# Reshaping a minibinder against a spinach cysteine proteinase inhibitor

A glutamate projects from a loop just beyond a helix in the target, a cysteine proteinase inhibitor from spinach (Spinacia oleracea). A 70-residue helical minibinder lies across this loop and a neighboring one that carries a tyrosine. All structures and binding effects described here are computed, not measured.

Target sequence: MRRSLALGGLEPVDPNSPKIQEVSAWAVNQYNKEQGESLKFVRALDAKKQLVNGMNYYIVLEATSDGLPSPNPYLRNNFSVKVYEQASTDTLELLEFKPLLQENARIAIPN

Starting binder: PEISEETRRRIEALAREAREIRSEEEARSVFRRAMRLFREIEAEVGSAKEARAVMRKHGFSLALFGGYAQ

Backbone model:
């Protein structure tokens, strides 16, 4: 069972892989540009990819104001991120960047 | 600059409180008061983006509390 019945299946990816690190850092920078924020990427916590016409990346990442992991467990510094990579141009598009809500700390990933 | 000395002190006080958060209730309380202050600053400076920048300049980042935005 390697393929989704609707689209390319979701495949887990090592969040520490160079590709996920690259996409994650780019997504944080793009979010800053769009929203006028100054977040710094800390680490990716979880990642999945999905073959489409290109690739969708679904990432849970931590970002903070100084680039260090938050020492306060009660601050909610995690984000749910979706990025589309266009295969023909290797360009990226930020599709979603939102705080991961404490009550629902899971990635909304399609089946 | 469009903010008063009192507003600056309020931002700095919230920043100090944020460093001392020990419960979800305290985090939610800080967030609610920070949002109230943010709206006051936004009204004075005329821009949400500038209001966030002013708060960051004085040590408080709303972006770090987004998980409490319910």
């Amino acid at each position: 069972m390697r393929r989704s019945l609707a689209l390319g299946g979701l495949e887990p990816v090592d969040p520490n892989s160079p590709k996920i690190q690259e996409v994650s850092a780019w997504a944080v920078n793009q979010y800053n540009k769009e929203q006028g924020e100054s977040l710094k990427f800390v680490r990716a916590l979880d990642a999945k990819k999905q073959l489409v016409n290109g690739m969708n990346y679904y990432i849970v990442l931590e970002a903070t104001s100084d680039g260090l992991p938050s020492p306060n467990p009660y601050l909610r510094n995690n984000f749910s991120v979706k990025v589309y990579e266009q295969a023909s141009t290797d360009t990226l598009e930020l599709l979603e960047f939102k705080p991961l809500l404490q009550e629902n700390a899971r990635i909304a990933i399609p089946n | 600059p469009e903010i008063s000395e009192e507003t600056r002190r309020r931002i700095e006080a919230l920043a100090r409180e944020a460093r001392e958060i020990r419960s979800e209730e305290e985090a939610r309380s800080v967030f609610r008061r920070a949002m109230r202050l943010f709206r006051e600053i936004e009204a004075e400076v005329g821009s949400a983006k500038e209001a966030r920048a002013v708060m960051r300049k004085h040590g408080f980042s709303l972006a770090l509390f987004g998980g409490y935005a319910q």

Each variant is made from, and compared with, the best design so far, called the incumbent.

## The tyrosine loop and its surroundings

The first substitution is Ile21→Lys, in a binder loop. Ile21 rests against target Tyr74, and its backbone hydrogen-bonds to target Asn72. The prediction is a much worse binder. No reliable pose emerges, but a charged side chain may be a poor partner for the ring in this arrangement.

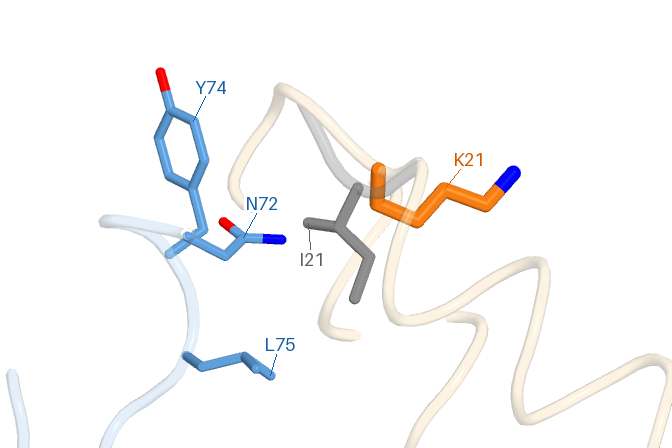
Ile21→Lys is laid onto the earlier design's pose near target Asn72, Tyr74 and Leu75, with the old side chain gray, the new one orange and target residues blue. In every panel, a dashed line is a polar contact in that particular model; the text counts only contacts that most of the models share.

Ile21→Ser puts a small hydroxyl-bearing residue in the same place beside target Tyr74. It is predicted to be strongly unfavorable for binding. The placement is again uncertain; serine plausibly offers too little nonpolar surface here.

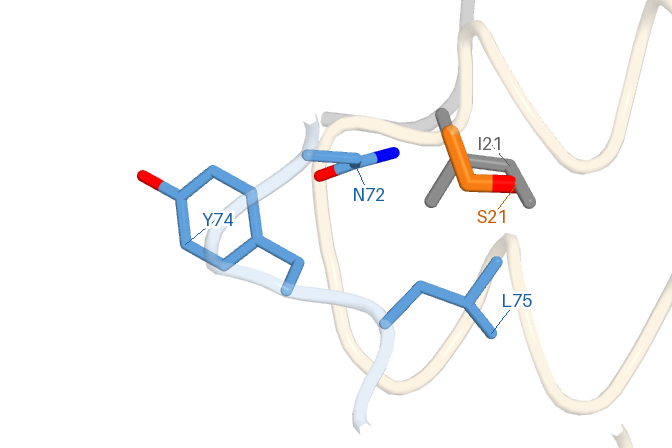
Ile21→Ser is shown with target Asn72, Tyr74 and Leu75.

Leu64→Asn changes a residue in the binder's fourth helix that leans on target Thr64. This variant is dropped, with weaker predicted binding. It cannot be docked with confidence, though an amide probably substitutes poorly for leucine's hydrophobic contact.

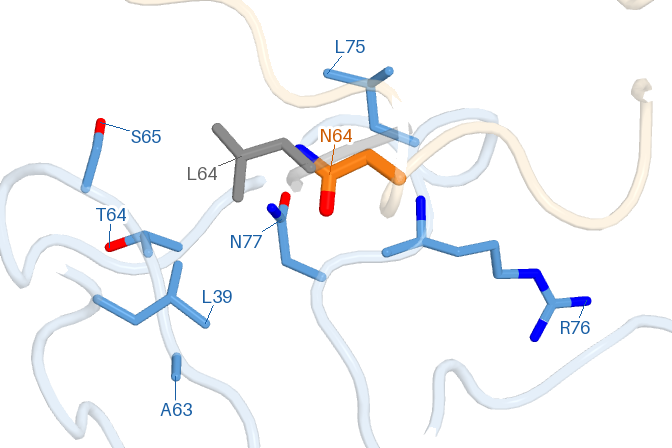
Leu64→Asn is shown near target Thr64, Ser65 and Asn77.

## Around the end of the target helix

Lys49→Arg keeps a positive charge in the binder's third helix, where lysine touches target Gly36. It makes computed binding essentially no different. Arginine hydrogen-bonds to the backbone of target Glu34 and lies against Gln35, apparently an even trade. Lys49 stays.

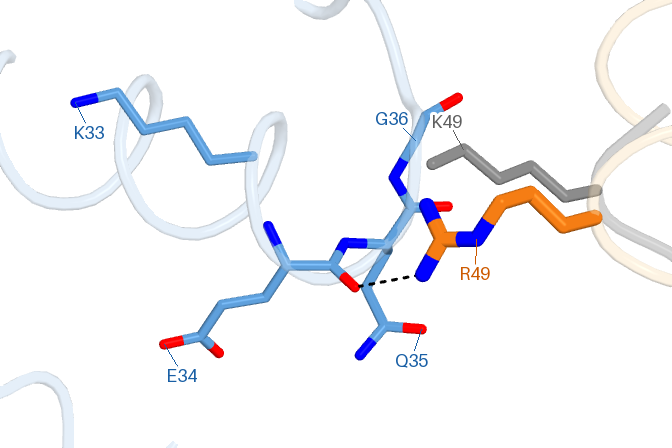
Lys49→Arg is shown with target Lys33, Glu34, Gln35 and Gly36.

Ala63→Gly removes the binder methyl group that meets target Leu39. The result is predicted to be a worse binder. No dependable pose is found, but glycine gives up that contact surface and may also loosen the fourth helix.

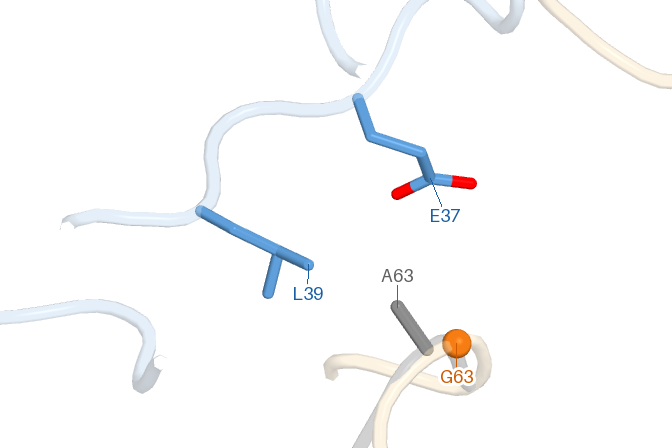
Ala63→Gly is laid onto the earlier design's pose beside target Glu37 and Leu39.

## Along the tyrosine loop

Ile21→Asn places a short amide where the binder contacts target Asn72 and Tyr74. The model finds it highly unfavorable and gives no trustworthy pose. Together with lysine and serine, it suggests that the starting arrangement depends on isoleucine's contact with the ring.

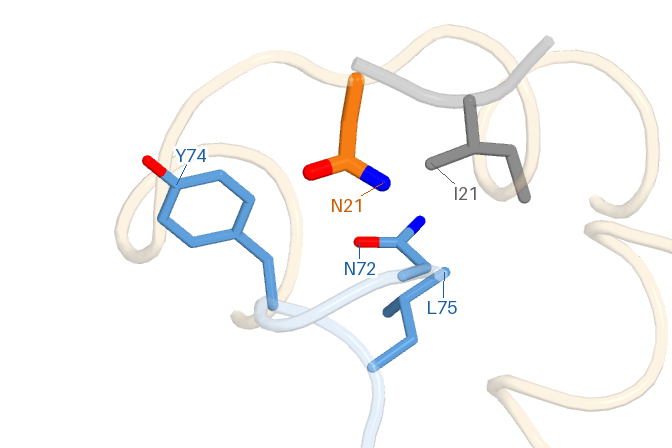
Ile21→Asn is shown with target Asn72, Tyr74 and Leu75.

Ser23→His enlarges a binder loop residue that only grazes target Tyr74. The variant is expected to bind less well and is dropped. Its pose is uncertain, and serine's marginal contact does not explain the loss.

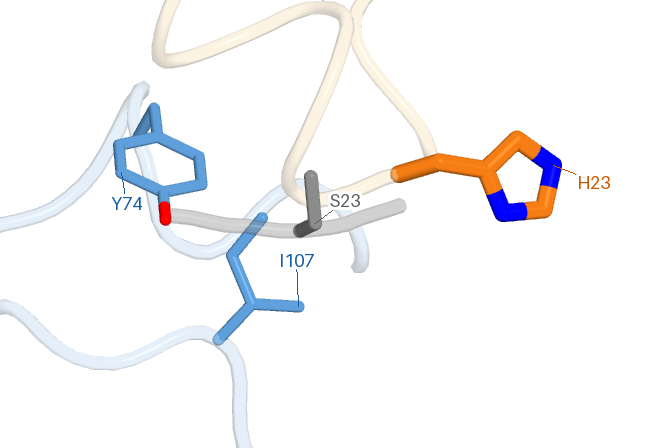
Ser23→His is shown with target Tyr74 and Ile107.

Leu64→Met puts an unbranched side chain where the binder's leucine meets target Thr64. It makes predicted binding much stronger and becomes the incumbent. Methionine keeps that contact and also reaches target Ser65 and Asn77, probably because it is long and flexible while remaining nonpolar, unlike asparagine.

The interface shifts as well. Binder Ile21 leaves target Tyr74, while target Arg76 loses its salt bridge to binder Glu24 and its packing against binder Tyr68. Those contacts appear dispensable in the new arrangement.

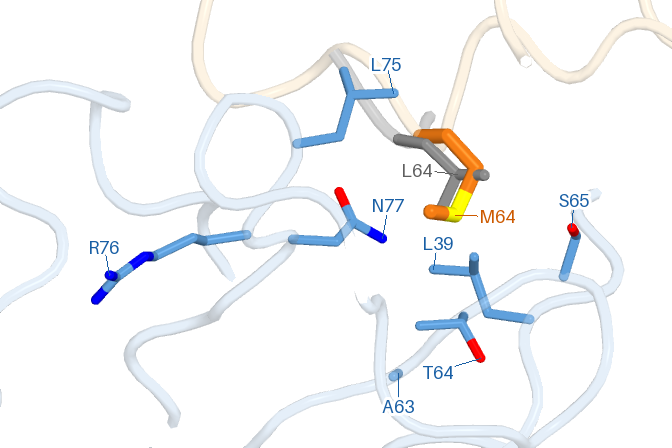
Leu64→Met is shown near target Thr64, Ser65 and Asn77.

Ala18→Ser adds a hydroxyl in the binder's first helix, where alanine just brushes target Asn72. The prediction is a neutral change, so it is not kept. Serine skims target Asn72 and Leu75, and binder Ile21 now touches Leu75, but these peripheral contacts seem to add little.

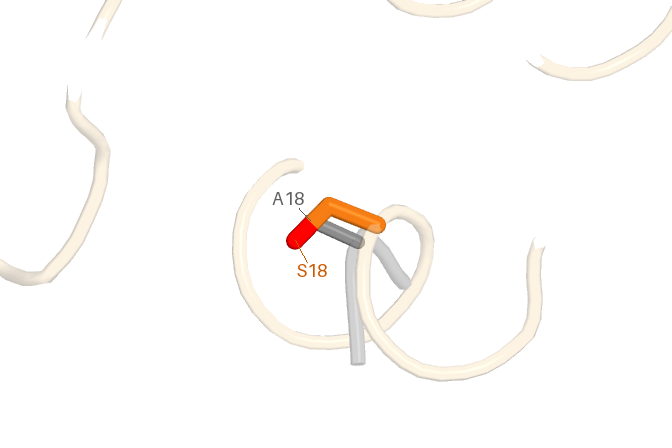
Ala18→Ser is shown with no target residue close enough to be drawn.

## The glutamate loop

Arg56→Tyr alters the binder's third helix. In the incumbent, Arg56 forms a salt bridge with target Glu37 and hydrogen-bonds to Ser38 and the Gly36 backbone. The substitution is predicted to be very unfavorable. Tyrosine merely rests on target Ser38, although binder Ala63 gains contact with Glu37. The likely cost is losing a polar partner for the carboxylate.

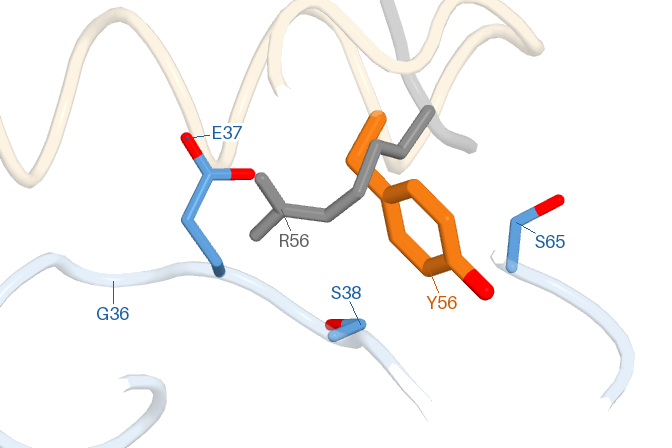
Arg56→Tyr is shown with target Gly36, Glu37, Ser38 and Ser65.

Arg56→Asn exchanges that same arginine, with its salt bridge to target Glu37, for a short neutral amide. This variant is a keeper, with better predicted binding, and is the new incumbent. Asparagine hydrogen-bonds to Glu37. Nearby, binder Lys49 gains a hydrogen bond to the target Lys33 backbone, and binder Arg52 gains one to target Gln35 while its salt bridge with Glu37 gives way to packing. A compact donor may satisfy the glutamate while letting the helix settle closer, so a positive charge at position 56 seems unnecessary.

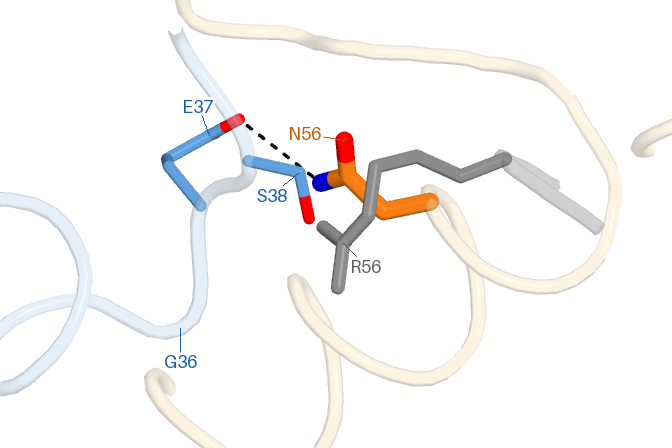
Arg56→Asn is shown with target Gly36, Glu37 and Ser38.

Asn56→Gly removes the binder side chain now bonded to target Glu37. It makes modelled binding far weaker. Glycine scarcely reaches target Ser38. Binder Ile21 regains target Tyr74, and binder Met64 moves from target Asn77 toward Leu75 and Arg76, while binder Gly67 and Tyr68 lose target Gln102. Smallness alone is apparently insufficient: both glycine and tyrosine leave position 56 without a bond to the glutamate.

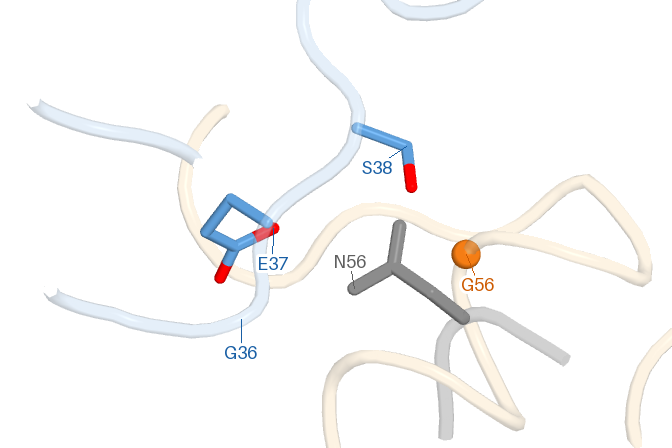
Asn56→Gly is shown with target Gly36, Glu37 and Ser38.

Ser61→Asn lengthens a binder loop residue that also hydrogen-bonds to target Glu37. The computed outcome is a much poorer binder. Asparagine lies against target Ser65 instead, and the backbone of binder Ala63 loses its bond to Glu37 too. Binder Arg52 recovers its salt bridge there, which does not appear to compensate. The local geometry probably calls for serine's short reach.

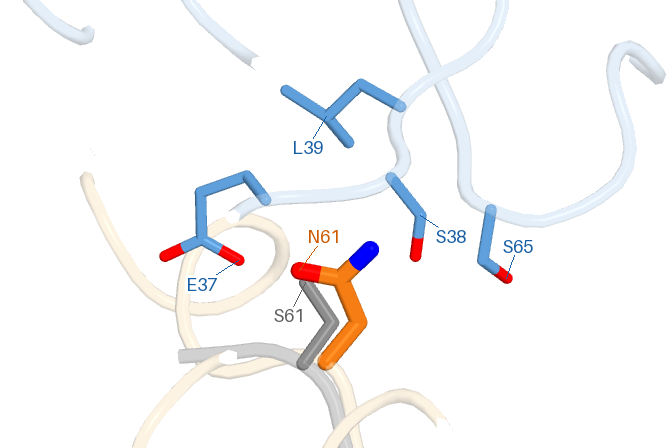
Ser61→Asn is shown with target Glu37, Ser38, Leu39 and Ser65.

## Across the two loops and the helix

Ile21→Gln revisits the binder loop, where isoleucine in this incumbent contributes only a backbone hydrogen bond to target Asn72. It is predicted to be neutral for binding and is not adopted. Glutamine preserves that bond. The position may have become tolerant once isoleucine left target Tyr74, or glutamine may fit better than the earlier polar residues; these variants cannot separate the explanations.

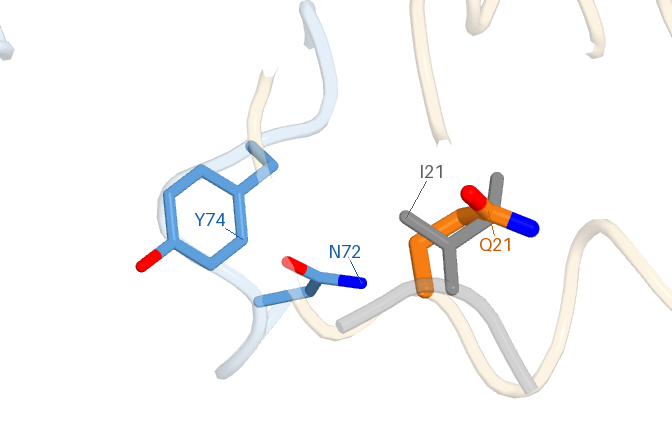
Ile21→Gln is shown with target Asn72 and Tyr74.

Ala63→Phe introduces a ring where the binder's alanine nestles against target Glu37 and Leu39, its backbone bonded to Glu37. The variant is dropped, as predicted binding is far worse. No credible pose results, but crowding is a reasonable guess. With glycine also losing ground, this space seems sized for a methyl group.

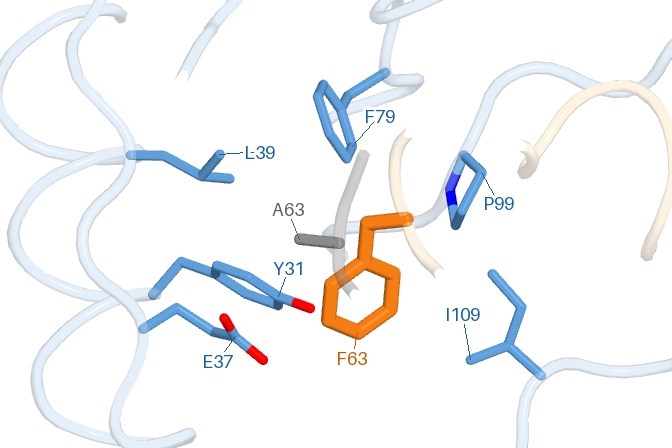
Ala63→Phe is shown near target Tyr31, Glu37, Leu39 and Phe79.

Lys49→Arg returns in a different setting: the binder's lysine now hydrogen-bonds to the target Lys33 backbone and touches Gln35. The substitution makes predicted binding stronger and is carried forward. Arginine retains these interactions and adds contact with target Glu34. Its broad guanidinium group may cover the helix end better now that the interface has shifted, which would explain why the same substitution was neutral earlier.

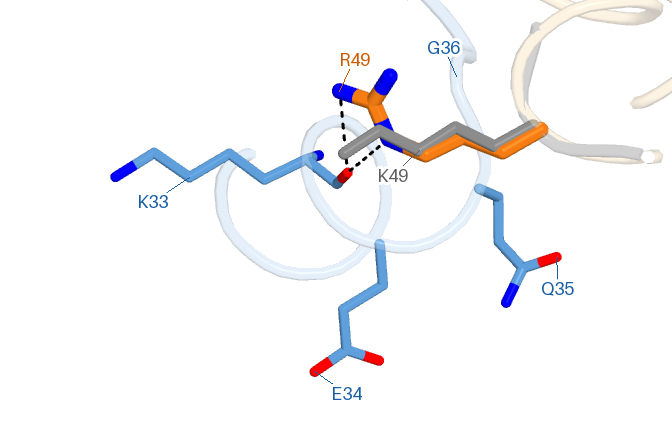
Lys49→Arg is shown with target Lys33, Glu34, Gln35 and Gly36.

## The assembled interface

The best design overall is Lys49→Arg/Arg56→Asn/Leu64→Met. It is predicted to bind far better than the starting design, with a confidently modelled interface.

Final binder: PEISEETRRRIEALAREAREIRSEEEARSVFRRAMRLFREIEAEVGSAREARAVMNKHGFSLAMFGGYAQ

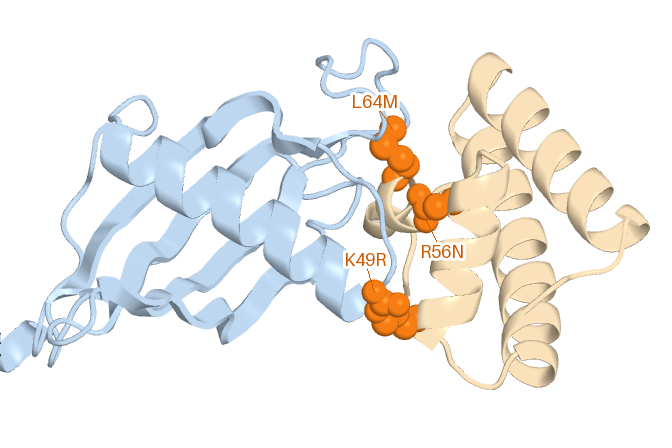
The final complex shows the target in pale blue and the binder in pale orange, with side chains that differ from the start as orange spheres.

## What this target wants from a binder

The predictions favor surrounding target Glu37 with compact hydrogen-bond donors: binder Asn56, Ser61 and the backbone of Ala63. Beside it, they favor alanine at binder position 63 against target Leu39, and flexible, nonpolar methionine at 64 across target Thr64, Ser65 and Asn77. With these in place, arginine at 49 suits the end of the target helix, alongside binder Arg52.

Binder Phe65, Gly67, Tyr68 and Gln70 complete the modelled interface at target Tyr74, Leu75, Leu101 and Gln102, though their individual contributions are untested. Binder Ile21 touches Tyr74 again in the final model and remains the cautious choice.

The predictions argue against tyrosine or glycine at binder position 56, asparagine at 61 or 64, and shrinking or greatly enlarging 63. In the starting arrangement, they also disfavor histidine at 23 and lysine, serine or asparagine at 21. Overall, they favor close fit and well-placed hydrogen bonds over preserving every salt bridge.